# Nanobody design against a KTSC domain-containing protein

The target was a KTSC domain-containing protein from Alphaproteobacteria, possibly a single domain of the full protein. The site spanned several β-strands and their adjoining loops.

Target sequence: MPSTAISRIEYEPGTGTLDVRFQDSGRLYRYYDVPERVYAAFRKSVSKGRFFNDHIRDRYDFAHISADGPGRAAA

Starting nanobody (VHH): QVQLVESGGGLVQAGGSLRLSCAASGITSDIRIMAWYRQDPGKQRALVARISFGGIIHYDDSVKGRFTISRDNAKNTVHLQMNSLKPEDTAVYYCNAVVRSTGLEYWGQGTQVTVSS

Here is the predicted structure of the unmutated complex.
Amino acid sequence: MPSTAISRIEYEPGTGTLDVRFQDSGRLYRYYDVPERVYAAFRKSVSKGRFFNDHIRDRYDFAHISADGPGRAAA
Amino acid sequence: QVQLVESGGGLVQAGGSLRLSCAASGITSDIRIMAWYRQDPGKQRALVARISFGGIIHYDDSVKGRFTISRDNAKNTVHLQMNSLKPEDTAVYYCNAVVRSTGLEYWGQGTQVTVSS
């Protein structure tokens, strides 16, 4: 199965916040309380989409950040 | 409909204290994340403090040791105790909440904090 295409990954160590933008939809998802070691493994993974589906998608609280709302605040 | 209402802002002299409060209403599921952001003119909102449902807390470095975030899950409220205030803390402060069932975030109207020297 092809992996979900991720166009950008950003992580803020001070807050444990992981931002994931998907290529197909352009949607930005913000994941909260993600340990830095999980981000390090994600960054090194061969398939970003597969890692996300296996280790992130259903494990952490998240918000869909609207492009045109005040939710564009820094992590 | 979900509504966040901030209170407790105002004018205070440097070295003083304020307590911000935010009450959420219209909630149909758990609020997972509650946070306080600040906005300076011409800039994006910046995180000041965040508390998750399980009690994990993050503070911006500039406020550590001076500000304390807390939440009351039974009342769906979040508080920011702001001690040792500095003129640099002057900003509009916004309450932010993330609700489990929607993954949507919600924002209050903002409350002005002004710290005079």
């Amino acid at each position: 199965m092809p992996s979900t295409a991720i166009s950008r990954i950003e992580y803020e160590p001070g807050t444990g916040t992981l931002d994931v933008r998907f290529q197909d939809s352009g949607r930005l998802y913000r994941y909260y309380d993600v340990p830095e070691r999980v981000y390090a493994a994600f960054r090194k993974s061969v398939s970003k989409g597969r890692f996300f589906n296996d280790h992130i998608r259903d494990r952490y609280d998240f918000a869909h950040i609207s492009a045109d709302g005040p939710g564009r605040a820094a992590a | 409909q979900v509504q966040l209402v901030e209170s407790g802002g105002g004018l205070v002299q440097a070295g003083g204290s304020l307590r911000l409060s935010c009450a959420a209403s219209g909630i149909t599921s758990d609020i997972r994340i509650m946070a306080w952001y600040r906005q300076d003119p011409g800039k994006q909102r910046a995180l000041v403090a965040r508390i998750s449902f399980g009690g994990i807390i993050h503070y911006d470095d500039s406020v550590k040791g001076r500000f304390t975030i807390s939440r009351d899950n039974a009342k769906n409220t979040v508080h920011l105790q702001m001690n040792s205030l500095k003129p640099e803390d002057t900003a509009v402060y916004y309450c932010n909440a993330v609700v489990r069932s929607t993954g949507l975030e919600y924002w209050g109207q903002g409350t002005q904090v002004t710290v005079s020297s």

All structures and binding effects here were predicted by computation, and none was measured. Numbering is sequential along each chain and follows no antibody scheme.

At the start, the binder's CDR1 placed Arg32 against target Asp61 and Ile33 against target Tyr32. In CDR2, Arg50, Ser52, Ile56 and His58 covered target Gly14, Thr15, Thr17, Tyr32 and Asp33. CDR3 met target Tyr32, Ala63 and His64, while the framework touched target Thr15 and the C-terminal tail. Each step mutated the incumbent, the best binder so far. Residues below are the binder's unless marked as the target's.

## CDR1, CDR2 and the target's His64 strand

Step 1. Introduced together, Ile33Val and Gly103Gln left predicted affinity about the same, and the starting design stayed. Valine still rested on target Tyr32. Glutamine kept the backbone hydrogen bond to target His64 and added packing on target Phe62. Elsewhere, Glu105 gained contact with target Ile65 and Arg45 lost contact with target Pro70, so gains and losses may have cancelled.

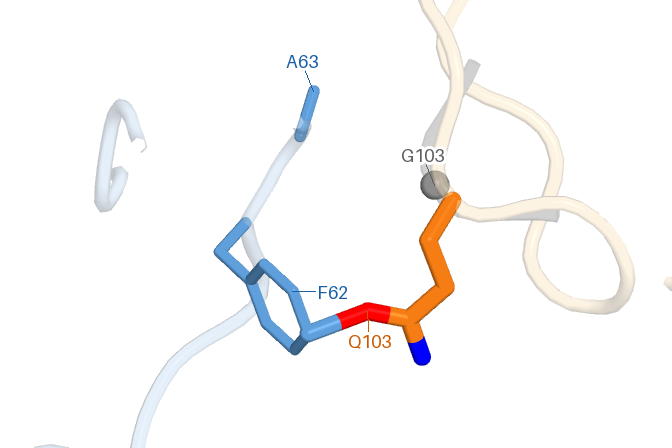
Gly103Gln beside target Phe62 and Ala63, with the old side chain gray, the new one orange and target residues blue. Throughout, dashed lines are the polar contacts of just the one model drawn; the description keeps to bonds found in a majority of the models.

Step 2. Modelling suggested that Ser52Thr with Ile56Tyr greatly loosened binding, and the pair was dropped. Ser52 had hydrogen-bonded to target Asp33, and Ile56 had packed against it. The variant could not be placed reliably. Both replacements were larger, so crowding near that aspartate was one possible cause.

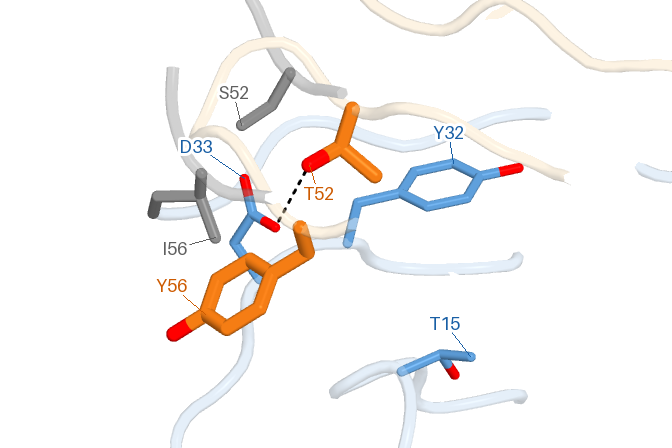
Ile56Tyr and Ser52Thr with target Thr15, Tyr32 and Asp33.

Step 3. The variant carrying Ser52Lys and Gly103Leu had lower predicted affinity than the incumbent and was set aside. Its binding geometry was uncertain. Lysine might have complemented the charge of target Asp33, but was perhaps too long to reproduce serine's hydrogen bond. Leucine could in principle have kept the backbone bond to target His64, and its share of the loss was unknown.

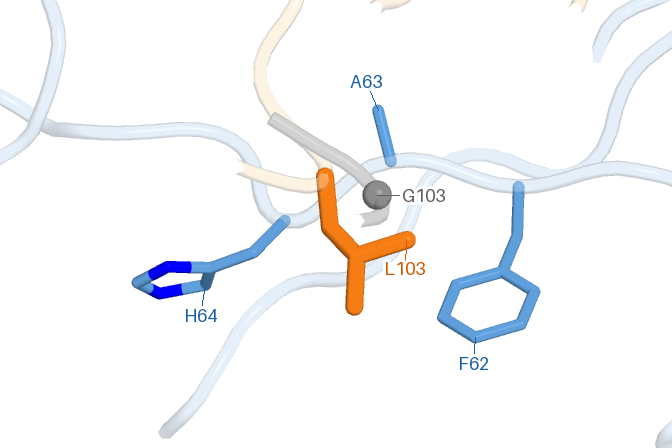
Gly103Leu with target Phe62, Ala63 and His64.

Step 4. With Ile33Leu and Arg50Ile, predicted binding weakened sharply, and neither was kept. Both original residues had leaned on target Tyr32, and Arg50 had also hydrogen-bonded to target Thr17 and the backbone of target Thr15. No dependable complex emerged. An isoleucine side chain cannot donate those bonds, which offered a likely explanation, although the altered branching at position 33 may have contributed.

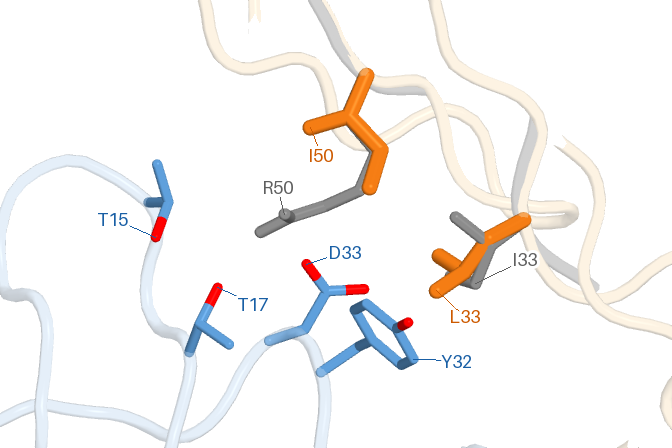
Arg50Ile and Ile33Leu laid onto the earlier design's pose, with target Thr15, Thr17, Tyr32 and Asp33.

Step 5. Arg32Thr with Arg50Asn was predicted to reduce affinity, so the incumbent stood. The pair removed the charge behind the salt bridge to target Asp61 and shortened the side chain that had reached target Thr15 and Thr17. The new contacts were unresolved. Asparagine can donate hydrogen bonds, but it may have lacked arginine's reach.

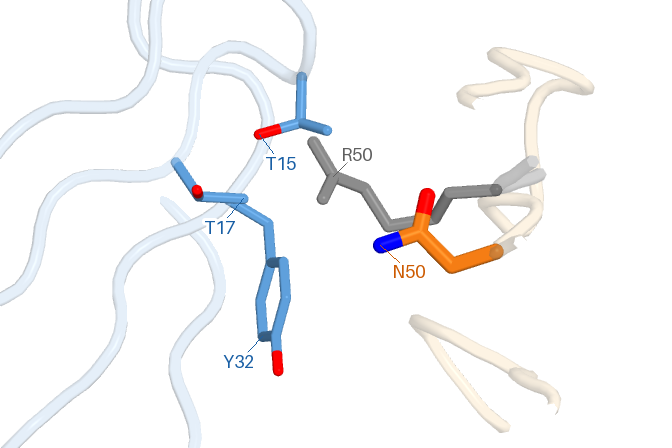
Arg50Asn with target Thr15, Thr17 and Tyr32.

Step 6. Introducing Ile56Thr and Glu105Lys severely compromised computed affinity, and both were discarded. Ile56 had lain against target Asp33, whereas Glu105 had only grazed target Ile65. Without a trustworthy model of the variant, the smaller nonpolar surface at 56 and the charge reversal at 105 both remained candidate causes.

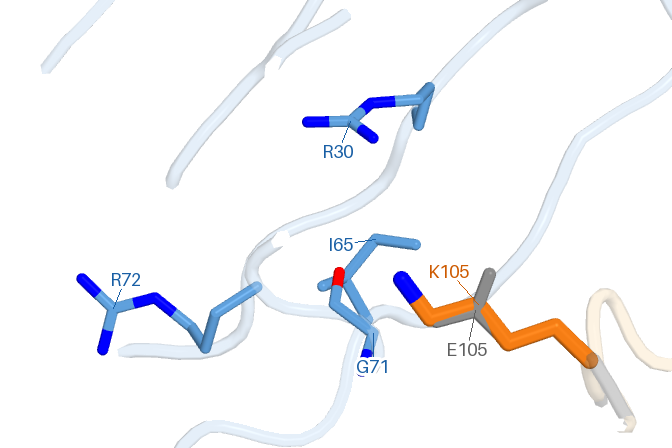
Glu105Lys laid onto the earlier design's pose, with target Arg30, Ile65, Gly71 and Arg72.

Step 7. The modelled complex suggested that Val99Leu with Gly103Arg tightened binding, and this variant became the incumbent. Arginine preserved the backbone bond to target His64 and packed on target Phe62, an aromatic surface suited to its long side chain. Glu105 also settled against target Ile65. Position 99 had no persistent target contact before or after. Because the same contacts had been gained without net benefit in step 1, they did not fully explain the result, and neither mutation could be credited alone.

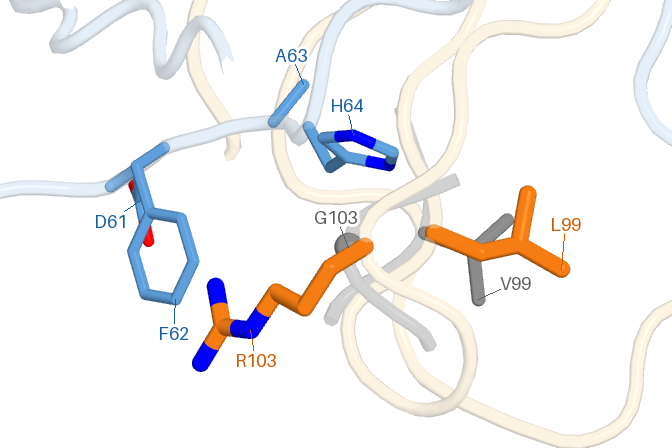
Gly103Arg and Val99Leu with target Asp61, Phe62, Ala63 and His64.

## The target's aspartates and neighboring contacts

Step 8. The Arg32Ser variant's predicted affinity was about the same as the incumbent's, and arginine was retained. Serine still touched target Asp61 but lost the salt bridge, while Tyr37 gained packing on target Ala73. The bridge therefore seemed dispensable here, perhaps because ion pairs can repay little more than the cost of shedding water.

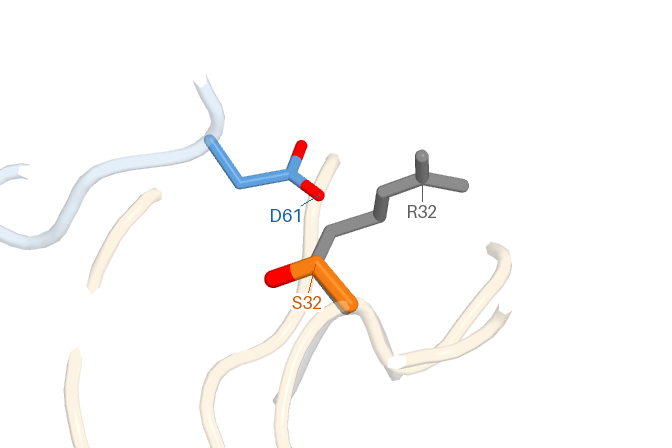
Arg32Ser with target Asp61.

Step 9. With Arg50Ser and Leu104Lys, modelled binding became far weaker, and the pair was rejected. In this incumbent, Arg50 had formed a salt bridge with target Asp33 on top of its contacts with target Thr15, Thr17 and Tyr32. Leu104 had merely brushed target His64. The variant gave no reliable structure, but serine was probably too short to sustain that network. The lysine may have added to the loss.

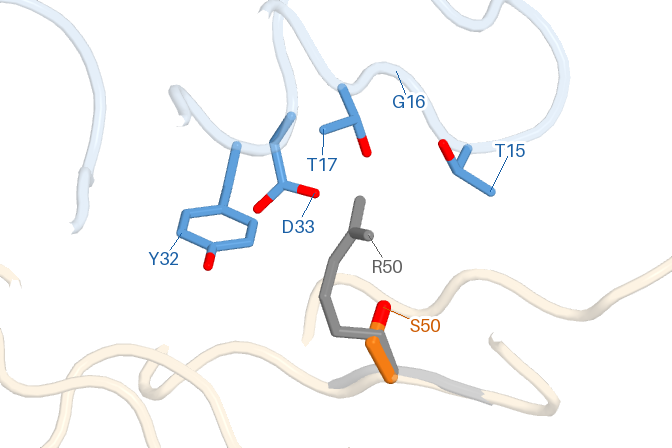
Arg50Ser laid onto the earlier design's pose, with target Thr15, Thr17, Tyr32 and Asp33.

Step 10. Arg32Thr with Glu105Phe was predicted to reduce affinity greatly and was not carried forward. The original residues had contacted target Asp61 and Ile65, respectively, and their replacements could not be located with confidence. Since serine had been tolerated at 32, losing the salt bridge seemed an insufficient explanation. Threonine's branching or phenylalanine's bulky ring may have fitted poorly.

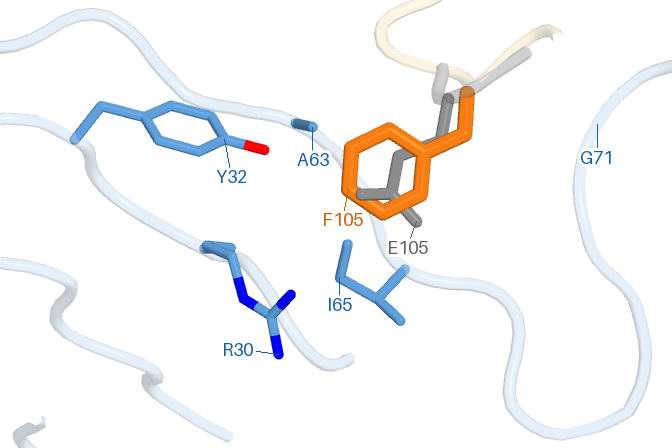
Glu105Phe with target Arg30, Tyr32, Ala63 and Ile65.

Step 11. Placed in the binder, Ile33Val and Ile56Val lowered predicted affinity, so both isoleucines stayed. The valines still packed on target Tyr32 and Asp33, respectively, each with one carbon fewer. Ser52 gained a hydrogen bond to target Asp33, while Arg50 lost its salt bridge to it. Thinner packing or that exchange of partners could have accounted for the decline.

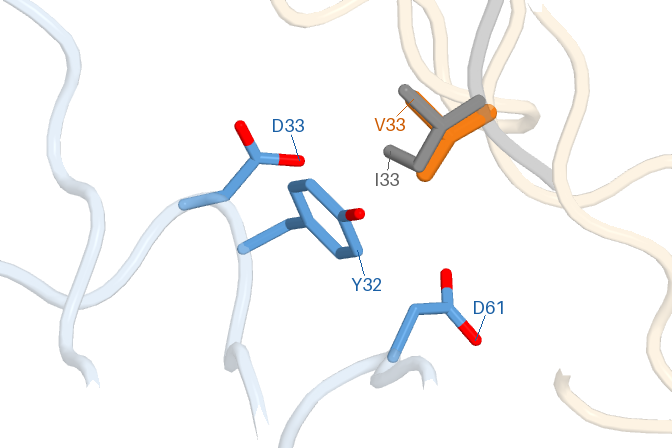
Ile33Val with target Tyr32, Asp33 and Asp61.

## CDR3 and its surroundings

Step 12. Modelling indicated that Tyr106Phe loosened binding, and tyrosine was kept. Neither ring made lasting contact with the target, so the contacts did not explain the result. The hydroxyl may have helped support the binder's own loop.

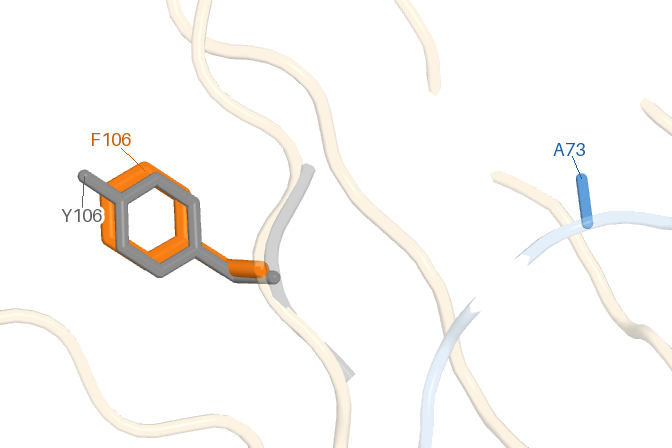
Tyr106Phe with target Ala73.

Step 13. The Leu99Ile variant roughly matched the incumbent in computed affinity, and leucine remained. Neither isomer engaged the target consistently, which fitted a position tolerant of a small change in hydrophobic shape.

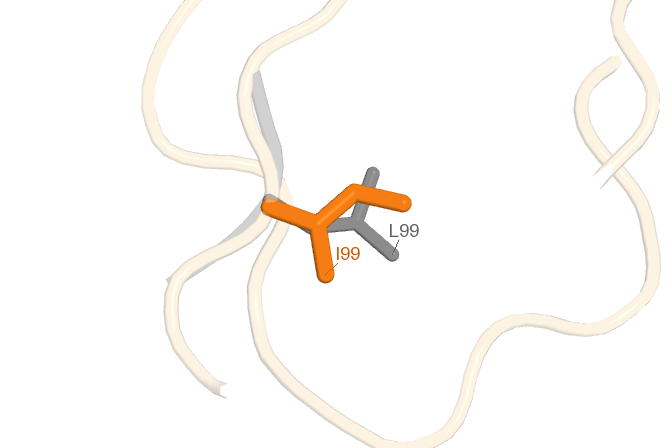
Leu99Ile, with no target residue close enough to be drawn.

Step 14. With Thr102Asp and Glu105Ile, predicted binding improved, and both entered the incumbent. Glu105 had packed only on target Ile65. Isoleucine covered target Ala63 as well and formed a backbone hydrogen bond with target Arg72. Asp102 lightly touched target His64, where threonine had made no stable contact. Ile33 gained packing on target Asp61 and Arg103 on target His64, while His58 lost its bond to the backbone of target Thr15. An aliphatic side chain plausibly suited the nonpolar patch better than a carboxylate, though the two mutations were not tested separately.

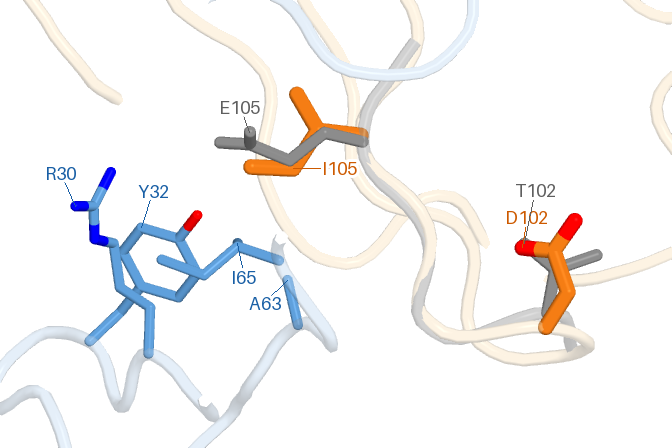
Glu105Ile and Thr102Asp with target Arg30, Tyr32, Ala63 and Ile65.

Step 15. Ser52Pro with Leu104Ile was predicted to cut affinity sharply, and the incumbent was unchanged. By then Ser52 only skimmed target Asp33 and Asp61, and Leu104 hardly met target His64. Such light contacts explained little, and the variant had no convincing placement. Proline, which restricts the backbone and lacks an amide hydrogen, may have distorted CDR2, or β-branching at 104 may have disturbed CDR3.

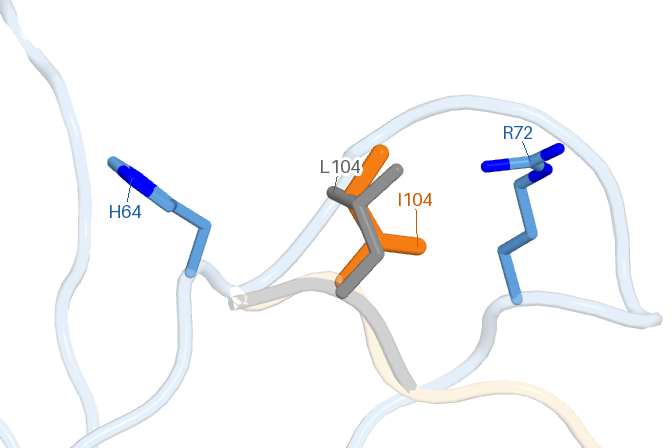
Leu104Ile with target His64 and Arg72.

Step 16. Introduced alone, Leu104Glu improved predicted affinity and was carried forward. Where leucine had made glancing contact, glutamate both packed against target His64 and hydrogen-bonded to it, while Arg103 gave up its packing on that residue. A carboxylate can accept a hydrogen bond from the histidine ring, so a better polar match was the likely source of the gain.

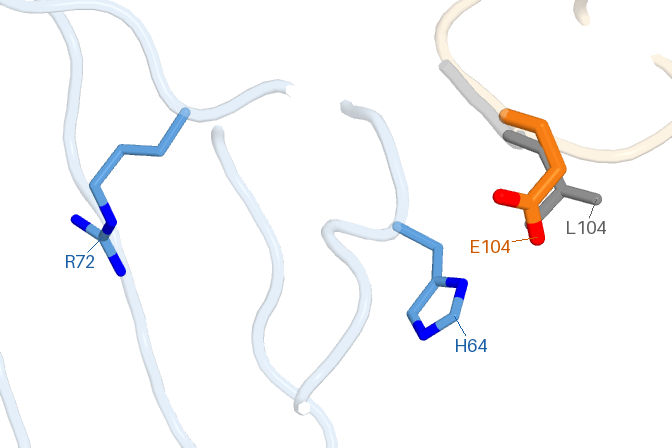
Leu104Glu with target His64 and Arg72.

Step 17. The model suggested that Arg32Asn with Arg103Ile greatly loosened binding, and neither was adopted. Arg32 had paired with target Asp61, and Arg103 had lain on target Phe62 while its backbone bonded to target His64. The variant's contacts could not be established. Given the tolerance for serine at 32, a shorter, branched residue at 103 was a plausible cause, but an effect of asparagine could not be excluded.

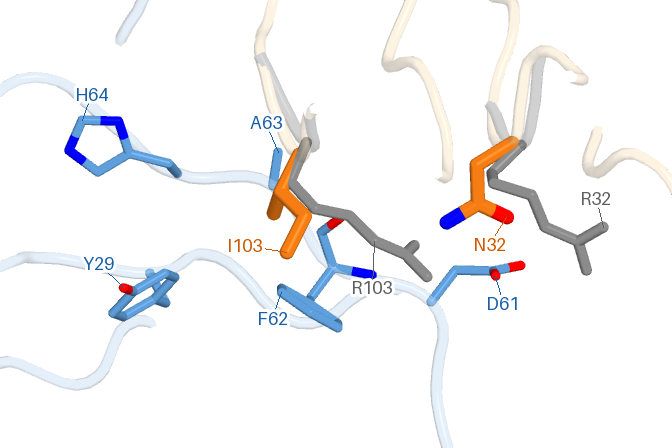
Arg103Ile and Arg32Asn laid onto the earlier design's pose, with target Asp61, Phe62, Ala63 and His64.

## The whole interface

The best design came from step 16 and carried Val99Leu, Thr102Asp, Gly103Arg, Leu104Glu and Glu105Ile, all in CDR3. It was predicted to bind far better than the starting nanobody, with moderate confidence in its modelled interface.

Final sequence: QVQLVESGGGLVQAGGSLRLSCAASGITSDIRIMAWYRQDPGKQRALVARISFGGIIHYDDSVKGRFTISRDNAKNTVHLQMNSLKPEDTAVYYCNAVLRSDREIYWGQGTQVTVSS

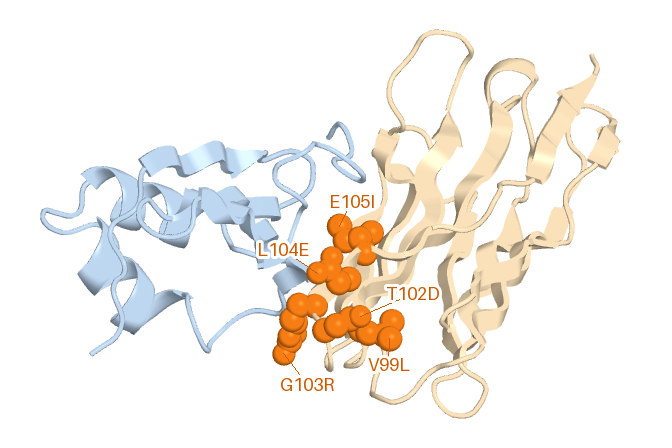
The final complex, with the target pale blue, the binder pale orange and side chains that differ from the start as orange spheres.

The predictions favored a CDR3 matched to the target's surface from Phe62 to Ile65. That meant arginine at 103 over target Phe62, a backbone bond from the same position to target His64, glutamate at 104 to pair with that histidine, and isoleucine at 105 against target Ala63 and Ile65. Only the glutamate's benefit was isolated, since Arg103 arrived with Leu99 and Ile105 with Asp102.

Elsewhere, the predictions favored keeping the long, positive Arg50 among target Thr15, Tyr32 and Asp33, with isoleucines at 33 and 56, a small serine at 52 and tyrosine at 106. Leu47, His58, Val98 and Trp107 also made contact but were never varied, and the Arg32 salt bridge appeared optional. The models disfavored every variant that replaced Arg50, Ser52 or Ile56, or put lysine or phenylalanine at 105, although each of those mutations was tested alongside another.